# Antibody Fv variants against a Bdellovibrio lysozyme inhibitor domain protein

The target is a C-type lysozyme inhibitor domain-containing protein from Bdellovibrio.

Target sequence: MKILKSIVLVALSLSAVNASAYGLECTTQSHIMDFLTLDRDGGEETITVNYLSERKERFLVIKHTHEHIVAVKGQVSESNPNKVELLLDASGNGQMALYGQTADVSCTEK

Starting Fv, numbered sequentially along each chain: VH: QVQLVQSGAEVKKPGSSVKVSCKASGGTIRNDLIHWVRQAPGQGLEWMGIIYALYDYTYYNQRFKGRVTITADESTSTAYMELSSLRSEDTAVYYCARELVFATPEDDLSVWGQGTLVTVSS VL: DIVMTQTPLSLSVTPGQPASISCRSSQSLLNRRGVTRLHWYLQKPGQSPQLLIYEVSNRASGVPDRFSGSGSGTDFTLKISRVEAEDVGVYYCMQDSRFPFTFGQGTKLEIK

All structures and outcomes described here are computed predictions, not laboratory measurements.

## Light-chain CDR1

The first variant carries light R32I. In the starting sequence, light Arg32 lies against target Asp34 and Phe35 and forms a salt bridge with the aspartate. Predicted binding is sharply reduced. The variant cannot be placed reliably on the target, so its contacts are unknown, but isoleucine cannot replace the charge pairing, which probably matters here.

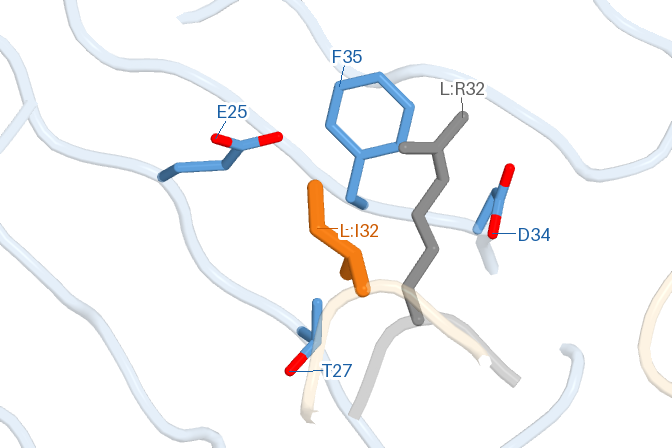
Light R32I near target Glu25, Thr27, Asp34 and Phe35, with the old side chain in gray, the new one in orange and target residues in blue. Each close-up shows one of several predicted models, with close polar atoms joined by dashes; a bond that most other predictions lack is treated as absent in the text.

Light R37L, also made in the starting sequence, replaces an arginine that only grazes target Gln29 and His31. It is computed to be strongly unfavorable, and no dependable binding geometry emerges. Such marginal contacts do not explain so large an effect, although the arginine may support the neighboring loops.

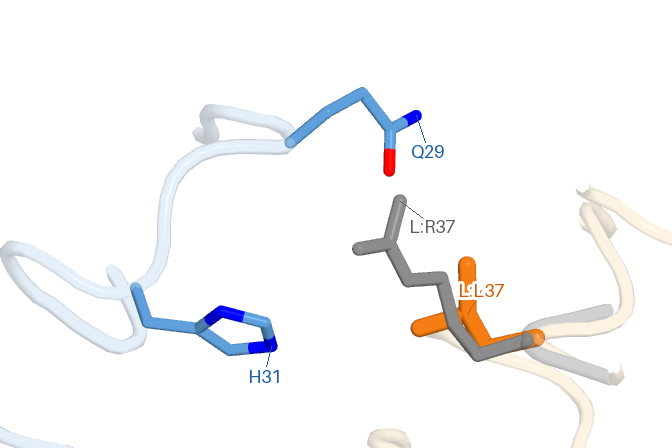
Light R37L, overlaid on the earlier design's pose, with target Gln29 and His31.

## Heavy-chain CDR2 and CDR3

Heavy Y55I exchanges a tyrosine resting on target Leu98 and Tyr99 for a smaller, branched side chain. Predicted binding is improved, and this variant becomes the parent sequence, on which further mutations are made. Heavy Ile55 sits against target Tyr51 and Tyr99, and its backbone hydrogen-bonds to target Arg55. Heavy Leu54 shifts from target Gln101 to Tyr99, while heavy Asn31 and Phe102 gain contact with Gln101. Light Asp96 loses a hydrogen bond to target His31. A compact hydrophobic residue probably lets the loop settle better against the target's tyrosines.

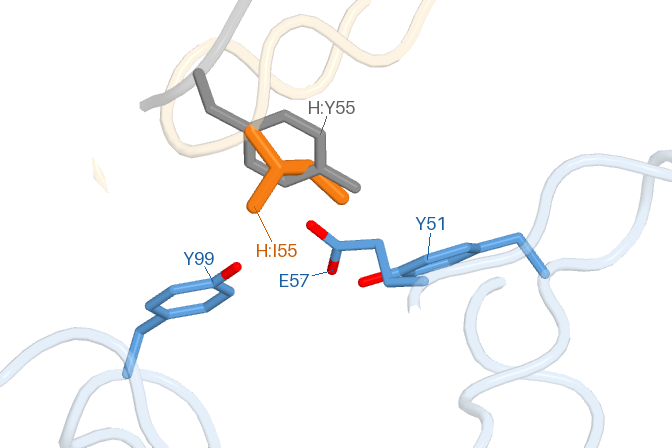
Heavy Y55I, with the old binder overlaid on the new pose, beside target Tyr51, Glu57 and Tyr99.

Heavy E99D shortens a glutamate that hydrogen-bonds to target His31. The mutation is computed to be favorable and is carried forward. Heavy Asp99 touches the histidine without that bond, heavy Leu33 also meets it, and light Arg37 loses contact with it. Heavy Asn31 gains hydrogen bonds to target Gln101 and the backbone of target Tyr99. The shorter side chain may give the histidine more room to seat against the heavy chain.

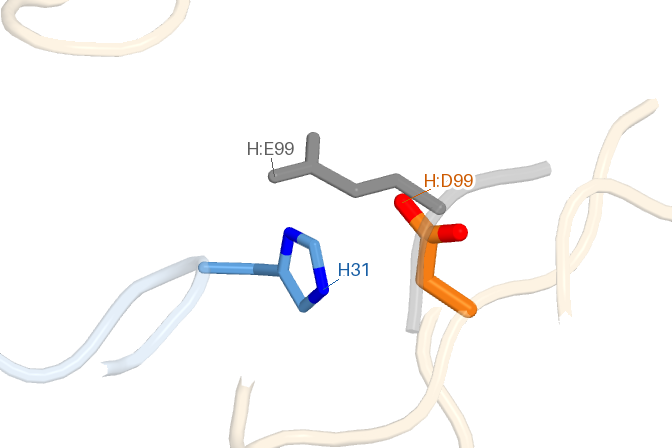
Heavy E99D beside target His31.

Heavy L100T places a small polar residue where leucine contacts target Gln101. Predicted binding is essentially unchanged, so the parent sequence keeps leucine. The backbone of heavy Thr100 hydrogen-bonds to target His31, which may simply offset the lost glutamine contact.

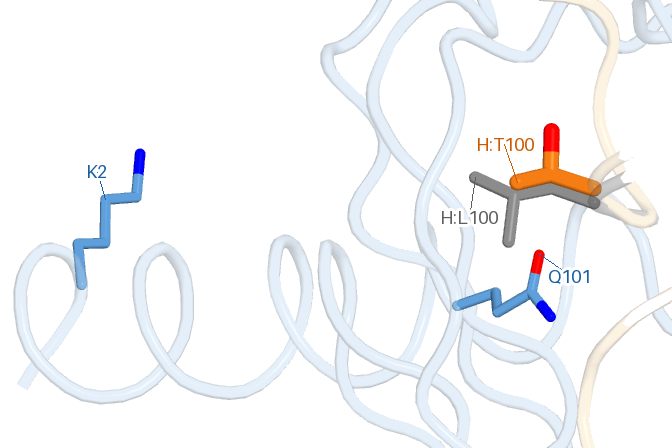
Heavy L100T with target Lys2 and Gln101.

In heavy D99S, the aspartate lying against target His31 gives way to a smaller, uncharged residue. The change is computed to be neutral and is not retained. Serine keeps the contact, and the backbone of heavy Asp107 gains a hydrogen bond to the same histidine. A negative charge at heavy position 99 thus appears dispensable.

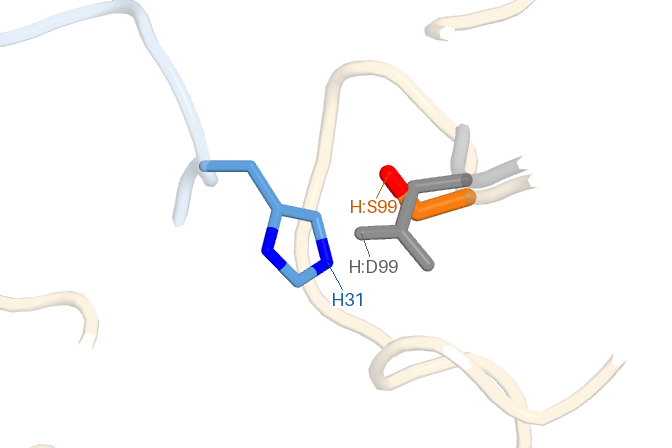
Heavy D99S next to target His31.

## The CDR2 loops of both chains

Light E55T replaces a glutamate that hydrogen-bonds to target Gln29. Predicted binding stays about the same, and the glutamate is kept. Threonine scarcely reaches the glutamine, suggesting that this bond is not essential.

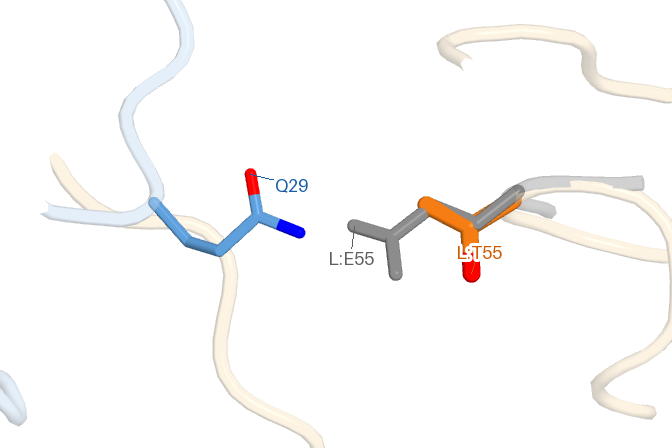
Light E55T beside target Gln29.

The next variant combines heavy I55R with light S97A. Heavy Ile55 contacts target Tyr51, Glu57 and Tyr99 and bonds through its backbone to target Arg55, whereas light Ser97 only brushes target Leu52. Together the mutations are computed to be unfavorable, and neither is kept.

Heavy Arg55 forms a salt bridge with target Glu57 and a hydrogen bond to target Tyr99, but it also approaches the like charge of target Lys73. The contact with target Tyr51 disappears, as do the hydrogen bonds of heavy Asn31. Light Ala97 remains peripheral. Repulsion and lost packing may outweigh the new salt bridge, though the effects of the two mutations cannot be separated.

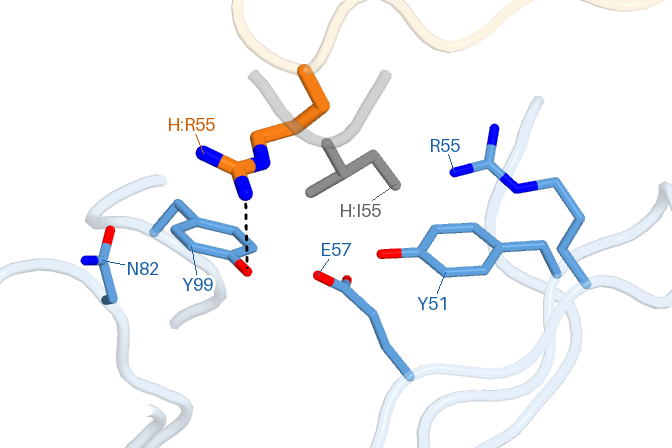
Heavy I55R among target Tyr51, Arg55, Glu57, Asn82 and Tyr99.

Heavy Y57T removes a tyrosine that lies across target Ile32, Tyr51, Ser53 and Arg55 and hydrogen-bonds to the serine. Predicted binding is effectively unchanged, and the parent sequence stands. Threonine preserves the bond to target Ser53 and the contact with target Arg55, while heavy Tyr52 picks up target Tyr51. That neighboring ring may compensate for the one removed.

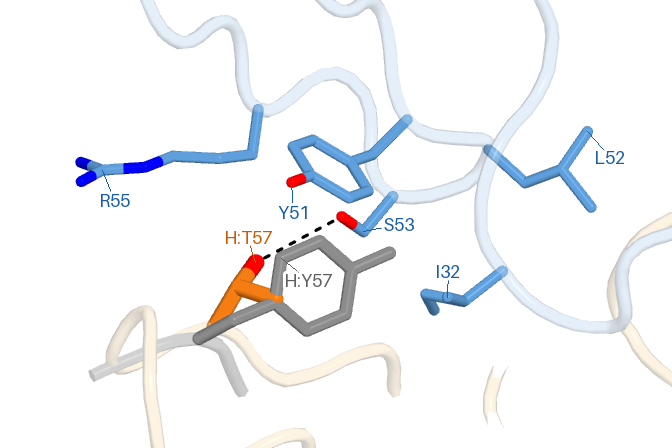
Heavy Y57T with target Ile32, Tyr51, Leu52, Ser53 and Arg55.

## Heavy-chain CDR3 around target His31

Heavy L100T is now paired with heavy D108G. In the parent sequence, heavy Leu100 touches target Gln101, and heavy Asp108 has no consistent target contact. The pair improves predicted binding, and both mutations are carried forward. The backbone of heavy Thr100 again bonds to target His31, which heavy Gly108 just reaches. Since L100T alone is neutral, the gain seems to require D108G, either by itself or in combination. Glycine may help the loop fit around the histidine by removing a charge and freeing the backbone.

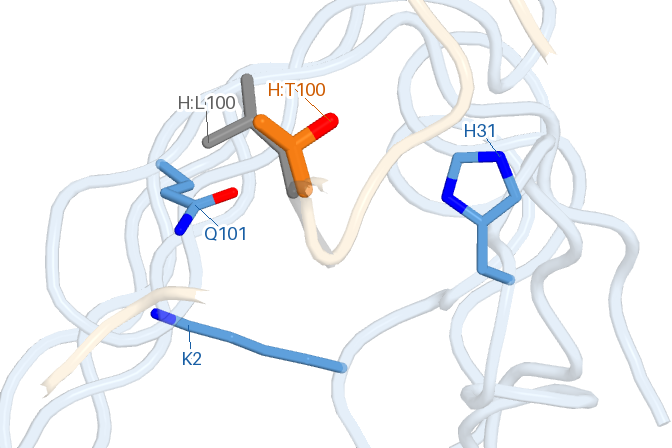
Heavy L100T with target Lys2, His31 and Gln101.

Heavy V101T swaps a methyl group for a hydroxyl. The valine rests on target Gln101, and its backbone hydrogen-bonds to target Ser30, Gln101 and the main chain of His31. This variant is computed to be highly unfavorable and is set aside. Threonine keeps the bonds to target Ser30 and His31 but leaves Gln101 for Ile32. Heavy Asn31 also loses hydrogen bonds to target Tyr99 and Gln101. Because valine and threonine are so alike in shape, the site probably needs a nonpolar surface.

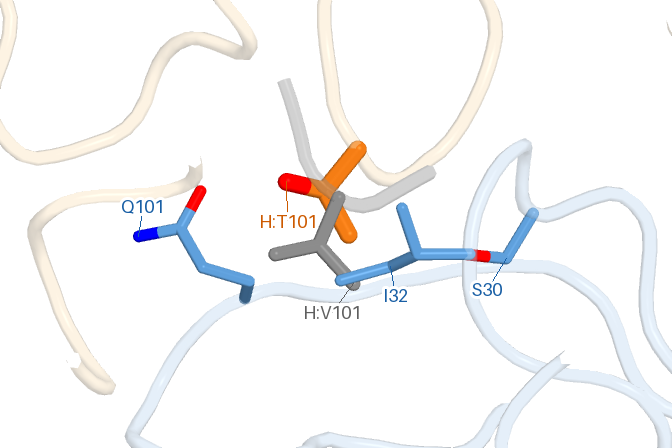
Heavy V101T near target Ser30, Ile32 and Gln101.

Heavy D99S is next made in the parent sequence containing heavy Thr100 and Gly108, where the aspartate both touches and hydrogen-bonds to target His31. Predicted binding is improved, and serine is retained. Heavy Ser99 stays against the histidine, the backbone of heavy Gly108 gains a bond to it, and heavy Ala103 meets target Ser30. Heavy Val101 gives up its backbone bond to target Gln101. The same mutation is neutral in the earlier background, so its benefit appears to depend on the altered loop, where a small residue may let the backbone approach the histidine.

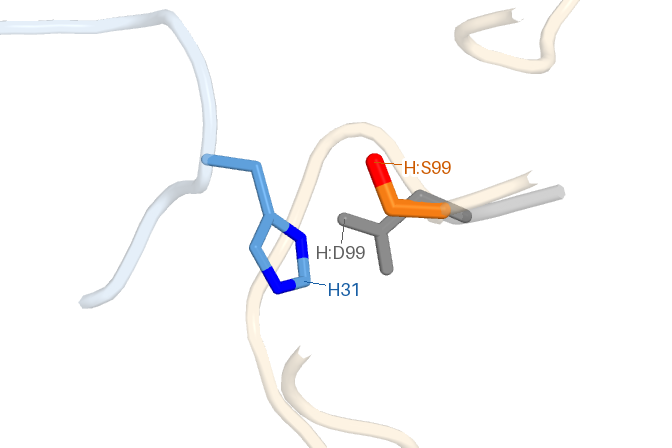
Heavy D99S with target His31.

## Contacts around target Gln29 and Tyr99

Light E55Q removes the charge from the glutamate bonded to target Gln29 while preserving its length. Predicted binding is reduced, so glutamate stays. Light Gln55 makes only glancing contact with target Gln29, and heavy Asn31 loses its hydrogen bonds to target Gln101. Threonine gives up the same charge and Gln29 bond without penalty in an earlier parent sequence, so those losses alone do not explain the result.

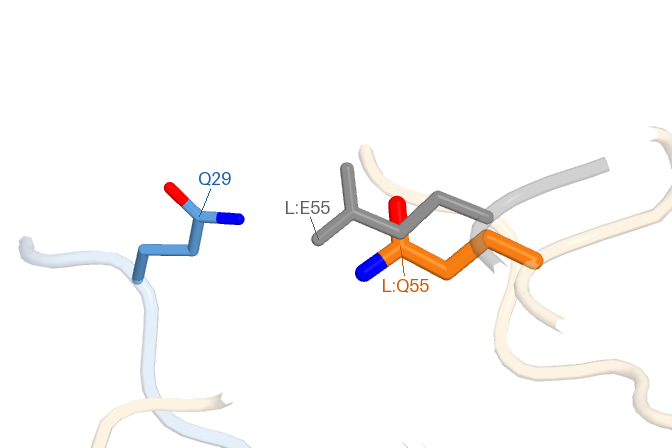
Light E55Q next to target Gln29.

Light R37Y puts an aromatic ring in place of the arginine at the fringe of target Gln29 and His31. The result is a large reduction in predicted binding, and the mutation is dropped. Tyrosine presses against both residues and hydrogen-bonds to the backbone of target Ser30. However, heavy Leu33 loses target His31, heavy Ile55 loses target Glu57, and heavy Asn31 loses its bond to target Tyr99. The ring may displace the target from the heavy chain. With leucine also strongly unfavorable, arginine's charge or flexible shape seems important.

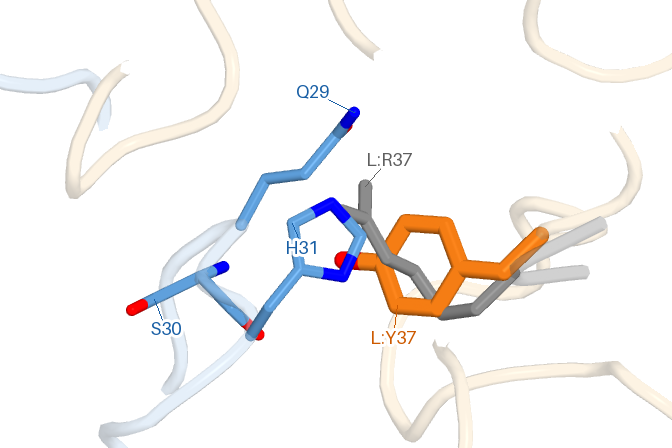
Light R37Y beside target Gln29, Ser30 and His31.

Heavy I55M substitutes a longer, unbranched side chain for the isoleucine that contacts target Tyr51, Glu57 and Tyr99 and bonds through its backbone to target Arg55. It is computed to be strongly unfavorable, leaving the parent sequence in place. Methionine still reaches both tyrosines but loses the Glu57 contact and the backbone bond, and heavy Asn31 loses bonds to target Tyr99 and Gln101. Taken with the tyrosine and arginine variants, this suggests that isoleucine's compact, branched shape matters beyond hydrophobicity alone.

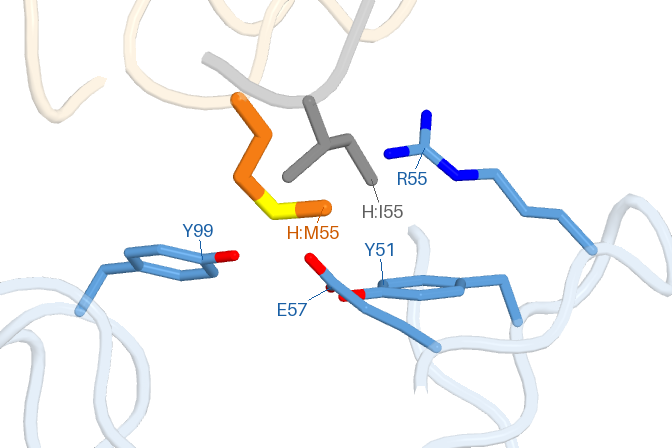
Heavy I55M among target Tyr51, Arg55, Glu57 and Tyr99.

## The whole interface

The best design carries heavy Y55I, E99S, L100T and D108G with an unaltered light chain. Its predicted binding is greatly improved over the starting sequence, and its interface is modelled with confidence.

Final sequence: VH: QVQLVQSGAEVKKPGSSVKVSCKASGGTIRNDLIHWVRQAPGQGLEWMGIIYALIDYTYYNQRFKGRVTITADESTSTAYMELSSLRSEDTAVYYCARSTVFATPEDGLSVWGQGTLVTVSS VL: DIVMTQTPLSLSVTPGQPASISCRSSQSLLNRRGVTRLHWYLQKPGQSPQLLIYEVSNRASGVPDRFSGSGSGTDFTLKISRVEAEDVGVYYCMQDSRFPFTFGQGTKLEIK

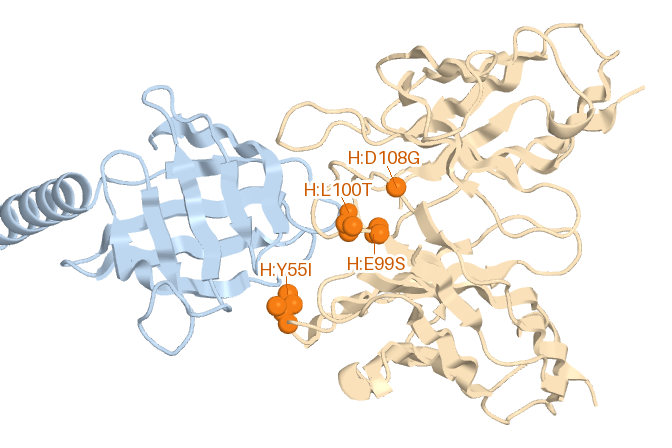
The final complex, with the target in pale blue, the binder in pale orange and side chains that differ from the start as orange spheres.

The predictions favor a heavy CDR3 that grips target Gln29 through His31 largely with backbone hydrogen bonds. This grip is best served by a small serine at heavy position 99 together with Thr100 and Gly108, and by nonpolar Val101. Against target Tyr51 and Tyr99, they favor a compact, branched hydrophobic residue at heavy position 55. Hydrogen bonds from heavy Asn31 to target Tyr99 and Gln101 tend to accompany the better variants. Heavy Phe102 covers a broad neighboring patch, although neither it nor Asn31 is varied.

On the light chain, the predictions favor arginine both at position 32, opposite target Asp34, and at position 37. Threonine is tolerated at light position 55 and heavy position 57. They disfavor isoleucine at light 32, leucine or tyrosine at light 37, glutamine at light 55, threonine at heavy 101, and methionine or possibly arginine at heavy 55. New local contacts are not expected to help when they cost the heavy chain its fit elsewhere.